# Substitutions in a minibinder against a PilZ domain-containing protein

The target was a PilZ domain-containing protein from unclassified Candidatus Kentron.

Target sequence: MTTENQNQNQTAPFGRIVHEINPVTFVVDAGADKGISIDQHLSVYTSGEVIMDPDTGSELARLKLTKGIIKVIDVQEDVCLAIFKTGSVGRCLCREFPTVGDKVRPVEDTGD

Starting binder: SLARREREKRARNYARYFLAYLNDGIEEGKLRSSRRAERKYQRLQRELKRELKRAARRGASPAEMESIVYRYMRKAQ

The predicted pose of the binder on its target:
């Protein structure tokens, strides 16, 4: 199945939380069609403040406010279910918690 | 008020974190999963929710609420 979308690579996040099953379990609008597999870890975040270059008006950075990690426990073609993992927030236990509308992306594995 | 609603939201989030802590601890083998242990966890969850709700009503800081959650994590062990 082709999942191409012209806007997907420009501004759209990899996926979003679209539904809350229970207080710690969420539905994400990315599934096997995007390579999601069981036990995969996804980072949950929101877009924070945009930092602008005062001279050019160009975006210097976009702060990402990471809420934590969810682990995929079930996969369908276009969605997955994932559960919140406590080890993902360090000392800041409960500052923010995943909610509908939050963005998700695969955890980068660059520090092997 | 708006400030009170924010504190109550924070209290609910802390209770959610405790539930996730229990789930992780059981899955990883760090917490017992017996029927007796499950009854303890349910009791602790109810007690934590009440204590966090009272704390939110008192205007407790995020740090104070966090302290409460850490105490309950120790009780679960």
């Amino acid at each position: 199945m082709t999942t191409e979308n012209q806007n997907q690579n420009q501004t759209a996040p990899f996926g979003r939380i679209v539904h809350e099953i229970n207080p710690v379990t969420f539905v994400v609008d990315a599934g096997a069609d995007k390579g999601i597999s069981i036990d995969q870890h996804l980072s949950v975040y929101t877009s924070g403040e945009v930092i602008m270059d005062p001279d050019t008006g160009s975006e210097l950075a976009r702060l990402k406010l990471t809420k934590g990690i969810i682990k995929v426990i079930d996969v369908q073609e276009d969605v997955c279910l994932a559960i919140f993992k406590t080890g993902s927030v360090g000392r800041c236990l409960c500052r923010e918690f995943p909610t509908v509308g939050d963005k998700v992306r695969p955890v980068e594995d660059t520090g092997d | 008020s708006l400030a009170r609603r924010e504190r109550e939201k924070r209290a609910r989030n802390y209770a959610r974190y405790f539930l996730a802590y229990l789930n992780d601890g059981i899955e990883e083998g760090k917490l017992r999963s017996s029927r007796r242990a499950e009854r303890k966890y349910q009791r602790l969850q109810r007690e934590l929710k009440r204590e966090l709700k009272r704390a939110a009503r008192r205007g407790a800081s995020p740090a104070e609420m966090e302290s409460i959650v850490y105490r309950y994590m120790r009780k679960a062990q």

All structures and binding effects described here were predicted by computer, not measured.

## Trial 1: Ala13, Tyr19, Lys21 and Arg70

The binder received alanine in place of Asn13, tyrosine in place of Leu19, lysine in place of Tyr21 and arginine in place of Tyr70. Predicted affinity was far lower. In the starting design, Asn13, Leu19 and Tyr70 had rested against the target's Phe97, Val24 and Leu93, respectively. The variant could not be placed reliably, so the cause stayed unclear.

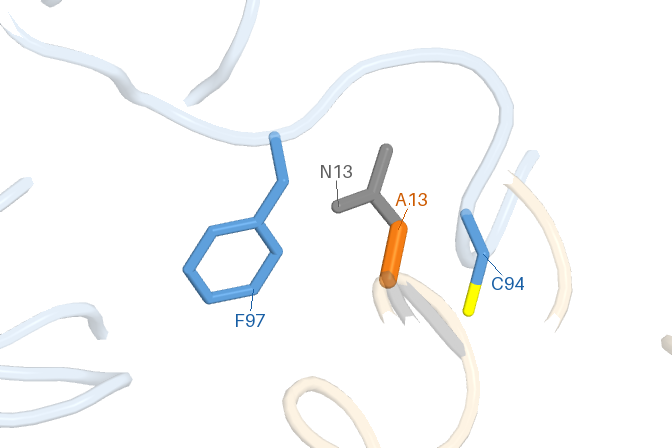
Alanine in place of Asn13, overlaid on the earlier pose near Cys94 and Phe97, with the old side chain gray, the new one orange and target residues blue. These views use one predicted model apiece and draw its polar contacts as dashes; the text counts only contacts that most of the models share.

## Trial 2: Asn2, Ser13, Phe14 and Arg70

With asparagine in place of Leu2, serine in place of Asn13, phenylalanine in place of Tyr14 and arginine in place of Tyr70, predicted affinity was lower. Ser13 hydrogen-bonded to the backbone of target Phe97, and position 14 moved from target Cys94 to Leu93. Arg70 kept a hydrogen bond to the target's Arg91 backbone but lost Leu93. No single substitution could be blamed.

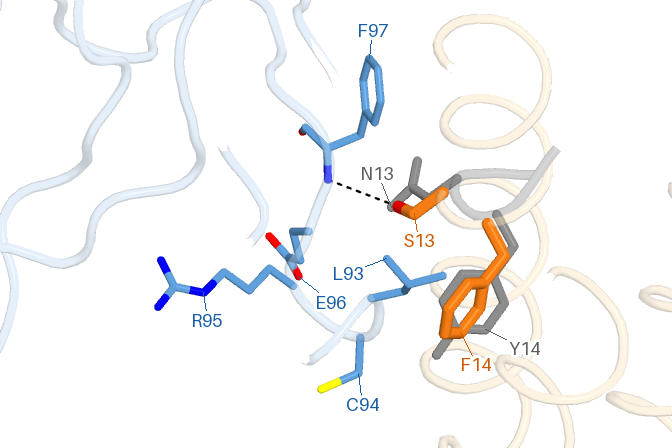
Ser13 and Phe14 beside the target stretch from Leu93 to Phe97.

## Trial 3: Trp15

Tryptophan in place of Ala15, on the binder's first helix, was expected to enhance affinity. Alanine had made no lasting contact, whereas the indole reached Pro23 in a target loop. Aromatic rings sit well against proline, which probably explains the gain. Binder Arg16 also gained a hydrogen bond to Pro23's backbone, while Leu19 left target Val24. This became the working design.

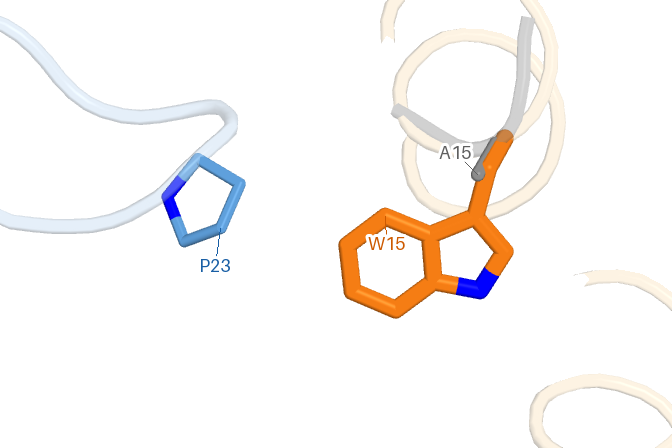
Tryptophan in place of Ala15, next to target Pro23.

## Trial 4: Gln14, Trp21, Arg49 and Asp70

This trial combined glutamine in place of Tyr14, tryptophan in place of Tyr21, arginine in place of Lys49 and aspartate in place of Tyr70. Predicted affinity was essentially unchanged. Asp70 formed a salt bridge with target Arg91, as did binder Arg12 with target Glu20. However, position 14 lost target Cys92, and binder Glu6 approached the like-charged target Glu96. Gains and losses may have cancelled, and the working design stayed.

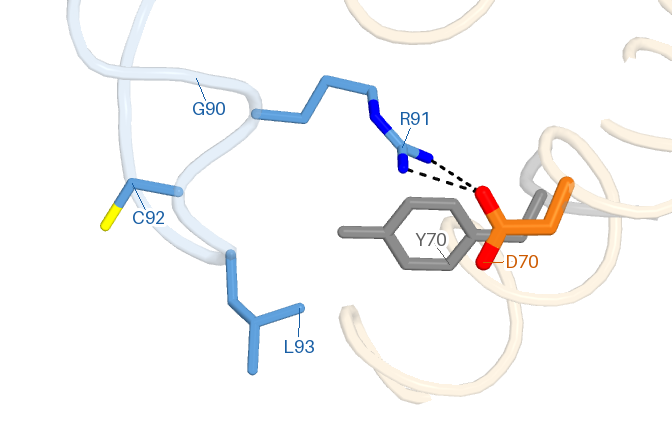
Aspartate in place of Tyr70, with target Gly90, Arg91, Cys92 and Leu93.

## Trial 5: Leu13, Met14, Asn19 and Phe21

Leucine in place of Asn13, methionine in place of Tyr14, asparagine in place of Leu19 and phenylalanine in place of Tyr21 were together expected to reduce affinity sharply. Asn13 had touched target Phe97 and Leu19 target Pro23. Reversing the polarity of both may have mattered, but no dependable pose emerged to support that.

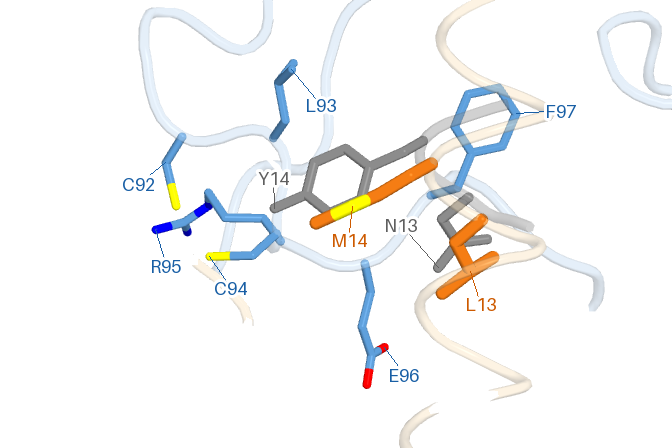
Leu13 and Met14 alongside the target stretch from Cys92 to Phe97.

## Trial 6: Glu24

Glutamate in place of Asp24 lowered predicted affinity. Both acids formed a salt bridge with target Lys85 and hydrogen-bonded to the side chain and backbone of Thr86. Nearby, binder Glu28 took over Glu27's salt bridge to Lys85. With so much preserved, the contacts gave no clear explanation, though a longer, more flexible acid may fit this site less comfortably.

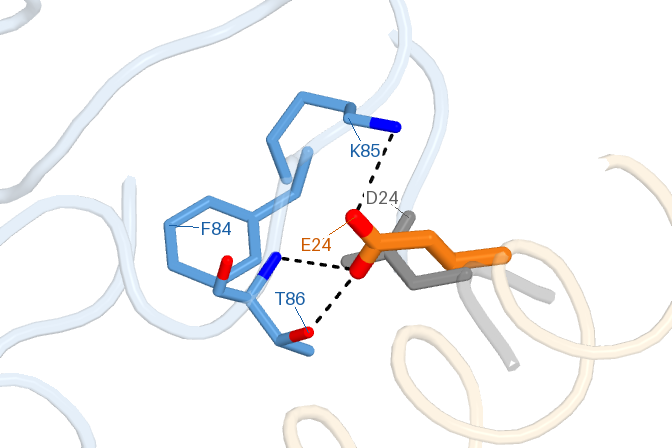
Glutamate in place of Asp24, with target Phe84, Lys85 and Thr86.

## Trial 7: Val12, Ser21, Gln24 and Trp70

The working design received valine in place of Arg12, serine in place of Tyr21, glutamine in place of Asp24 and tryptophan in place of Tyr70. Predicted affinity fell. Neutral Gln24 kept the hydrogen bonds to target Thr86 but lost the salt bridge to Lys85, while Trp70 added contact with target Leu93. The missing charge was a plausible cause, although it was not tested alone.

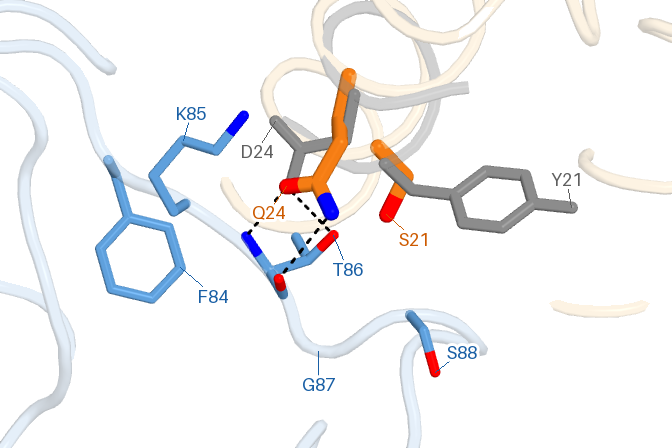
Gln24 and Ser21 near the target stretch from Phe84 to Ser88.

## Trial 8: Leu70

Leucine in place of Tyr70, on the third helix, left predicted affinity about the same. The tyrosine had lain against target Gly90, while leucine found no stable partner, and binder Tyr14 picked up target Cys94. The ring at position 70 appeared dispensable, but the substitution was not kept.

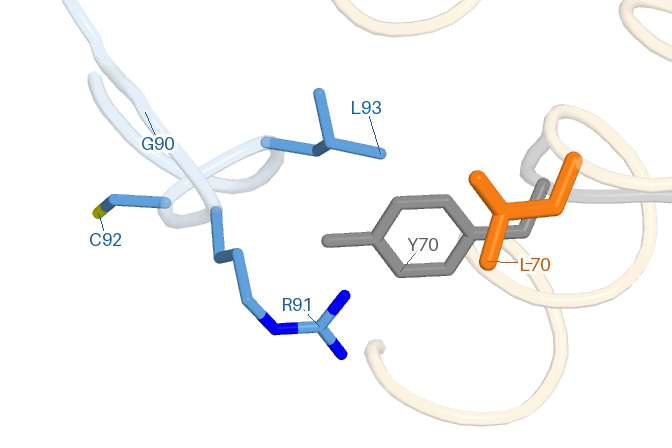
Leucine in place of Tyr70, near target Gly90 to Leu93.

## Trial 9: Gly12

With glycine in place of Arg12, predicted affinity hardly moved. Neither residue held a lasting contact with the target. Glycine tends to loosen helices, and binder Arg16 lost its hydrogen bond to the target's Pro23 backbone, yet no clear cost appeared. The working design retained Arg12.

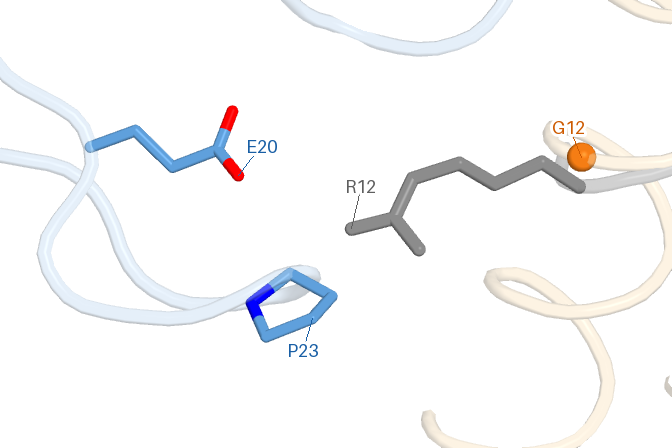
Glycine in place of Arg12, with target Glu20 and Pro23.

## Trial 10: Met19

Methionine in place of Leu19 was expected to reduce affinity. Both side chains leaned on target Pro23, so the contacts did not account for the difference. Branched leucine may fill that spot better than flexible methionine.

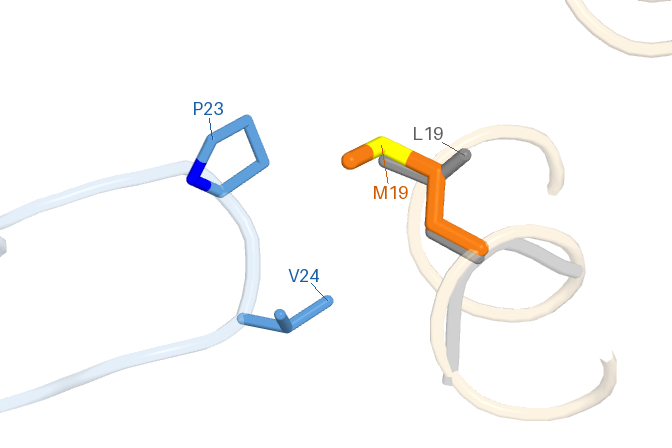
Methionine in place of Leu19, beside target Pro23 and Val24.

## Trial 11: Glu21, Leu23, Glu24 and Phe66

This variant carried glutamate in place of Tyr21, leucine in place of Asn23, glutamate in place of Asp24 and phenylalanine in place of Glu66. Its predicted affinity was much lower, and its position on the target was uncertain. Of the original residues, only Asp24 had been firmly engaged, with target Lys85 and Thr86. Glu24 alone had cost less, suggesting that the other substitutions added to the loss.

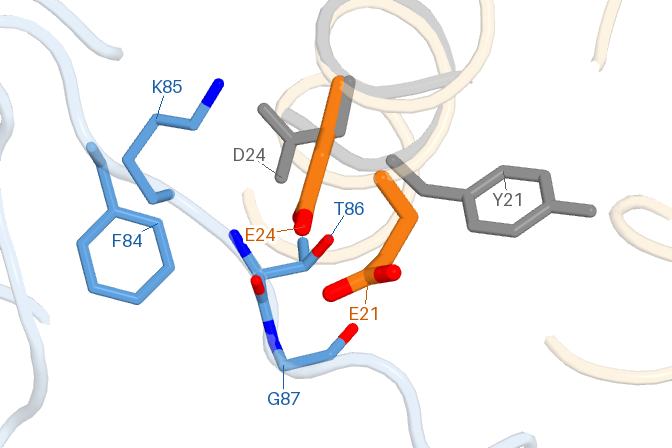
Glu24 and Glu21 overlaid on the earlier pose, near target Phe84 to Gly87.

## Trial 12: Asn70

Asparagine in place of Tyr70 made little difference to predicted affinity and was not adopted. Contact with target Gly90 gave way to a faint brush with Arg91. Since polar asparagine and nonpolar leucine were both tolerated, this position probably contributed little to the working design.

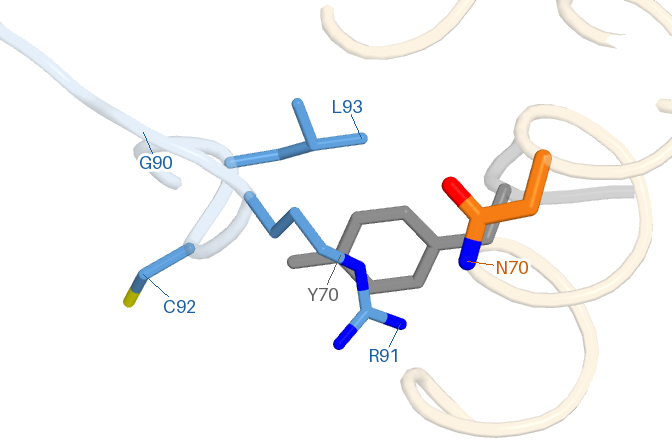
Asparagine in place of Tyr70, near target Gly90 to Leu93.

## Trial 13: Ser17

Predicted affinity dropped with serine in place of Tyr17. The tyrosine had spanned the target's Phe84, Thr86 and Cys92. Serine instead touched Leu93 and hydrogen-bonded to the backbone of Cys94. That bond apparently could not replace the surface covered by a large aromatic ring.

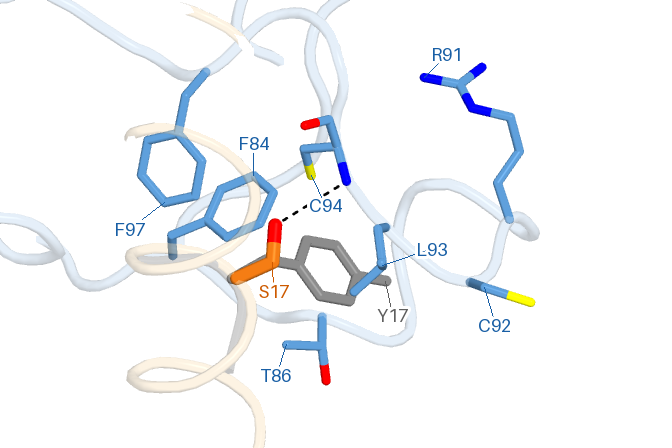
Serine in place of Tyr17, with target residues including Phe84, Thr86, Cys92, Leu93 and Cys94.

## Trial 14: Gln14, Trp21, Thr22 and Asp62

Glutamine in place of Tyr14, tryptophan in place of Tyr21, threonine in place of Leu22 and aspartate in place of Pro62 together gave higher predicted affinity. All were carried into the working design.

Proline had not engaged the target, but Asp62 formed a salt bridge from the third helix to target Arg95. Gln14 gave up target Cys92, Trp21 only grazed target Thr86, as tyrosine had, and position 22 still had no lasting partner. Gln14 and Trp21 had also appeared in trial 4 without a net gain. The new charge pair was therefore an attractive explanation, though no variant isolated it.

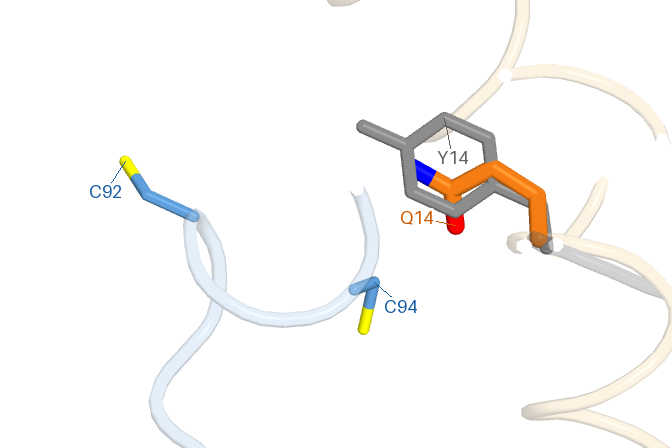
Glutamine in place of Tyr14, with target Cys92 and Cys94.

## Trial 15: Met13

Methionine in place of Asn13 was expected to reduce affinity. Asparagine had hydrogen-bonded to the backbone of target Arg95 and touched Phe97. Methionine lay against Arg95 and Glu96, with no amide to make that bond. Binder Arg10 also lost target Arg95, and Arg16 its hydrogen bond to the target's Pro98 backbone, suggesting that the disturbance spread.

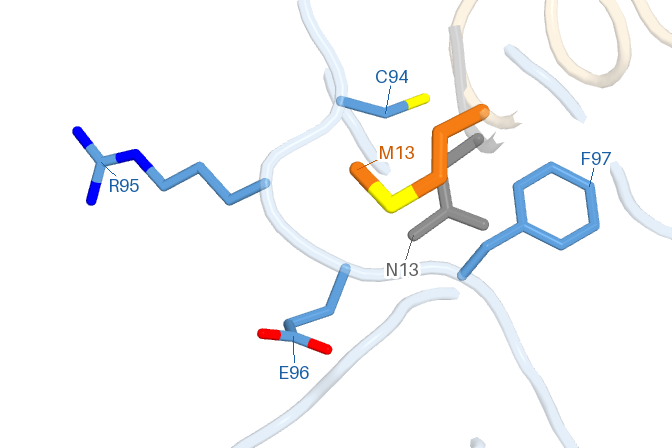
Methionine in place of Asn13, beside target Cys94, Arg95, Glu96 and Phe97.

## Trial 16: Thr13, Phe14, Leu21 and Asn34

With threonine in place of Asn13, phenylalanine in place of Gln14, leucine in place of Trp21 and asparagine in place of Ser34, predicted affinity fell steeply. Only Asn13 had held substantial contacts, with target Arg95 and Phe97. That made its loss a suspect, but the variant had no trustworthy pose to examine.

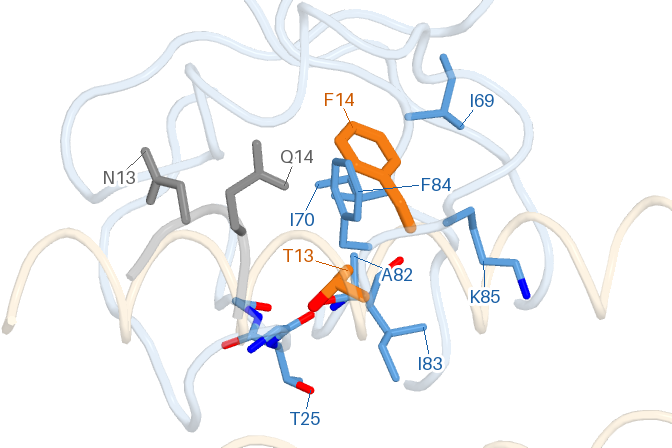
Thr13 and Phe14 overlaid on the earlier pose, with target residues including Val24, Phe26, Ile83, Phe84 and Lys85.

## Trial 17: Leu15

Leucine in place of Trp15 lowered predicted affinity. It made no stable contact with target Pro23. Binder Arg16 lost its hydrogen bonds to the target backbone at Pro23 and Pro98, and Arg10 left target Arg95. As with alanine, a smaller nonpolar side chain seemed unable to match the indole's reach.

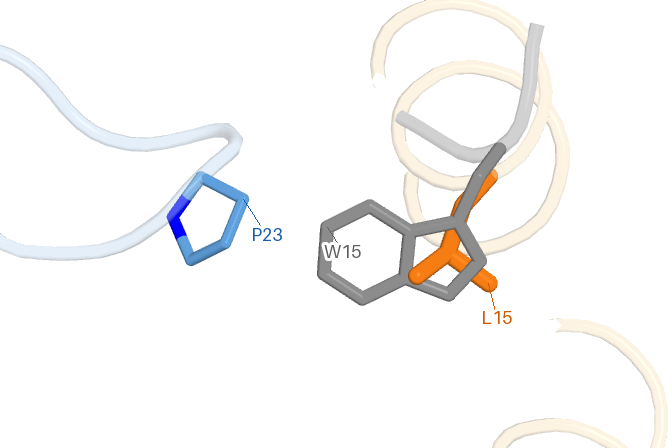
Leucine in place of Trp15, next to target Pro23.

## The final design and what the target wants

The best design came from trial 14 and differed from the start by Gln14, Trp15, Trp21, Thr22 and Asp62. Its predicted affinity was far higher, and its interface was modelled with confidence.

Final binder: SLARREREKRARNQWRYFLAWTNDGIEEGKLRSSRRAERKYQRLQRELKRELKRAARRGASDAEMESIVYRYMRKAQ

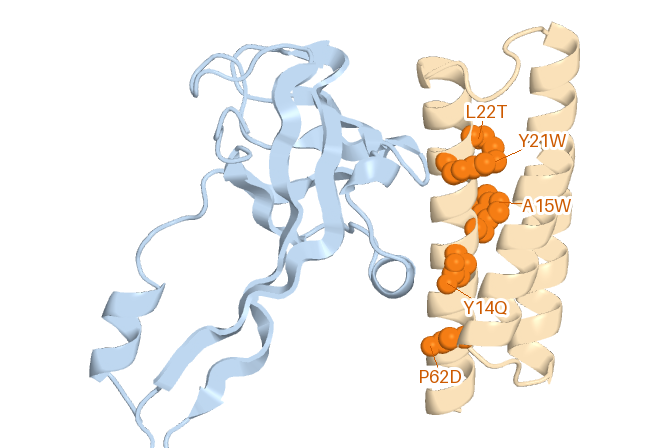
The final complex, with the target pale blue, the binder pale orange and the substituted side chains as orange spheres.

The predictions favor an interface carried mainly by the first helix. They favor tryptophan at 15 and leucine at 19 against target Pro23, and a large ring at 17, where tyrosine finally covered target Thr86, Val89 and Cys94. Among polar residues, they favor asparagine at 13, by the target's Arg95 backbone and Phe97, and short, acidic aspartate at 24, by target Lys85 and Thr86.

Other charge pairs joined binder Arg16 to target Glu20, Glu27 to target Lys71 and Lys85, and Asp62 to target Arg95, though none was tested alone. Positions 12 and 70 appeared tolerant. The predictions argue against shrinking the side chains at 15 or 17, lengthening the acid at 24, or putting methionine at 13 or 19.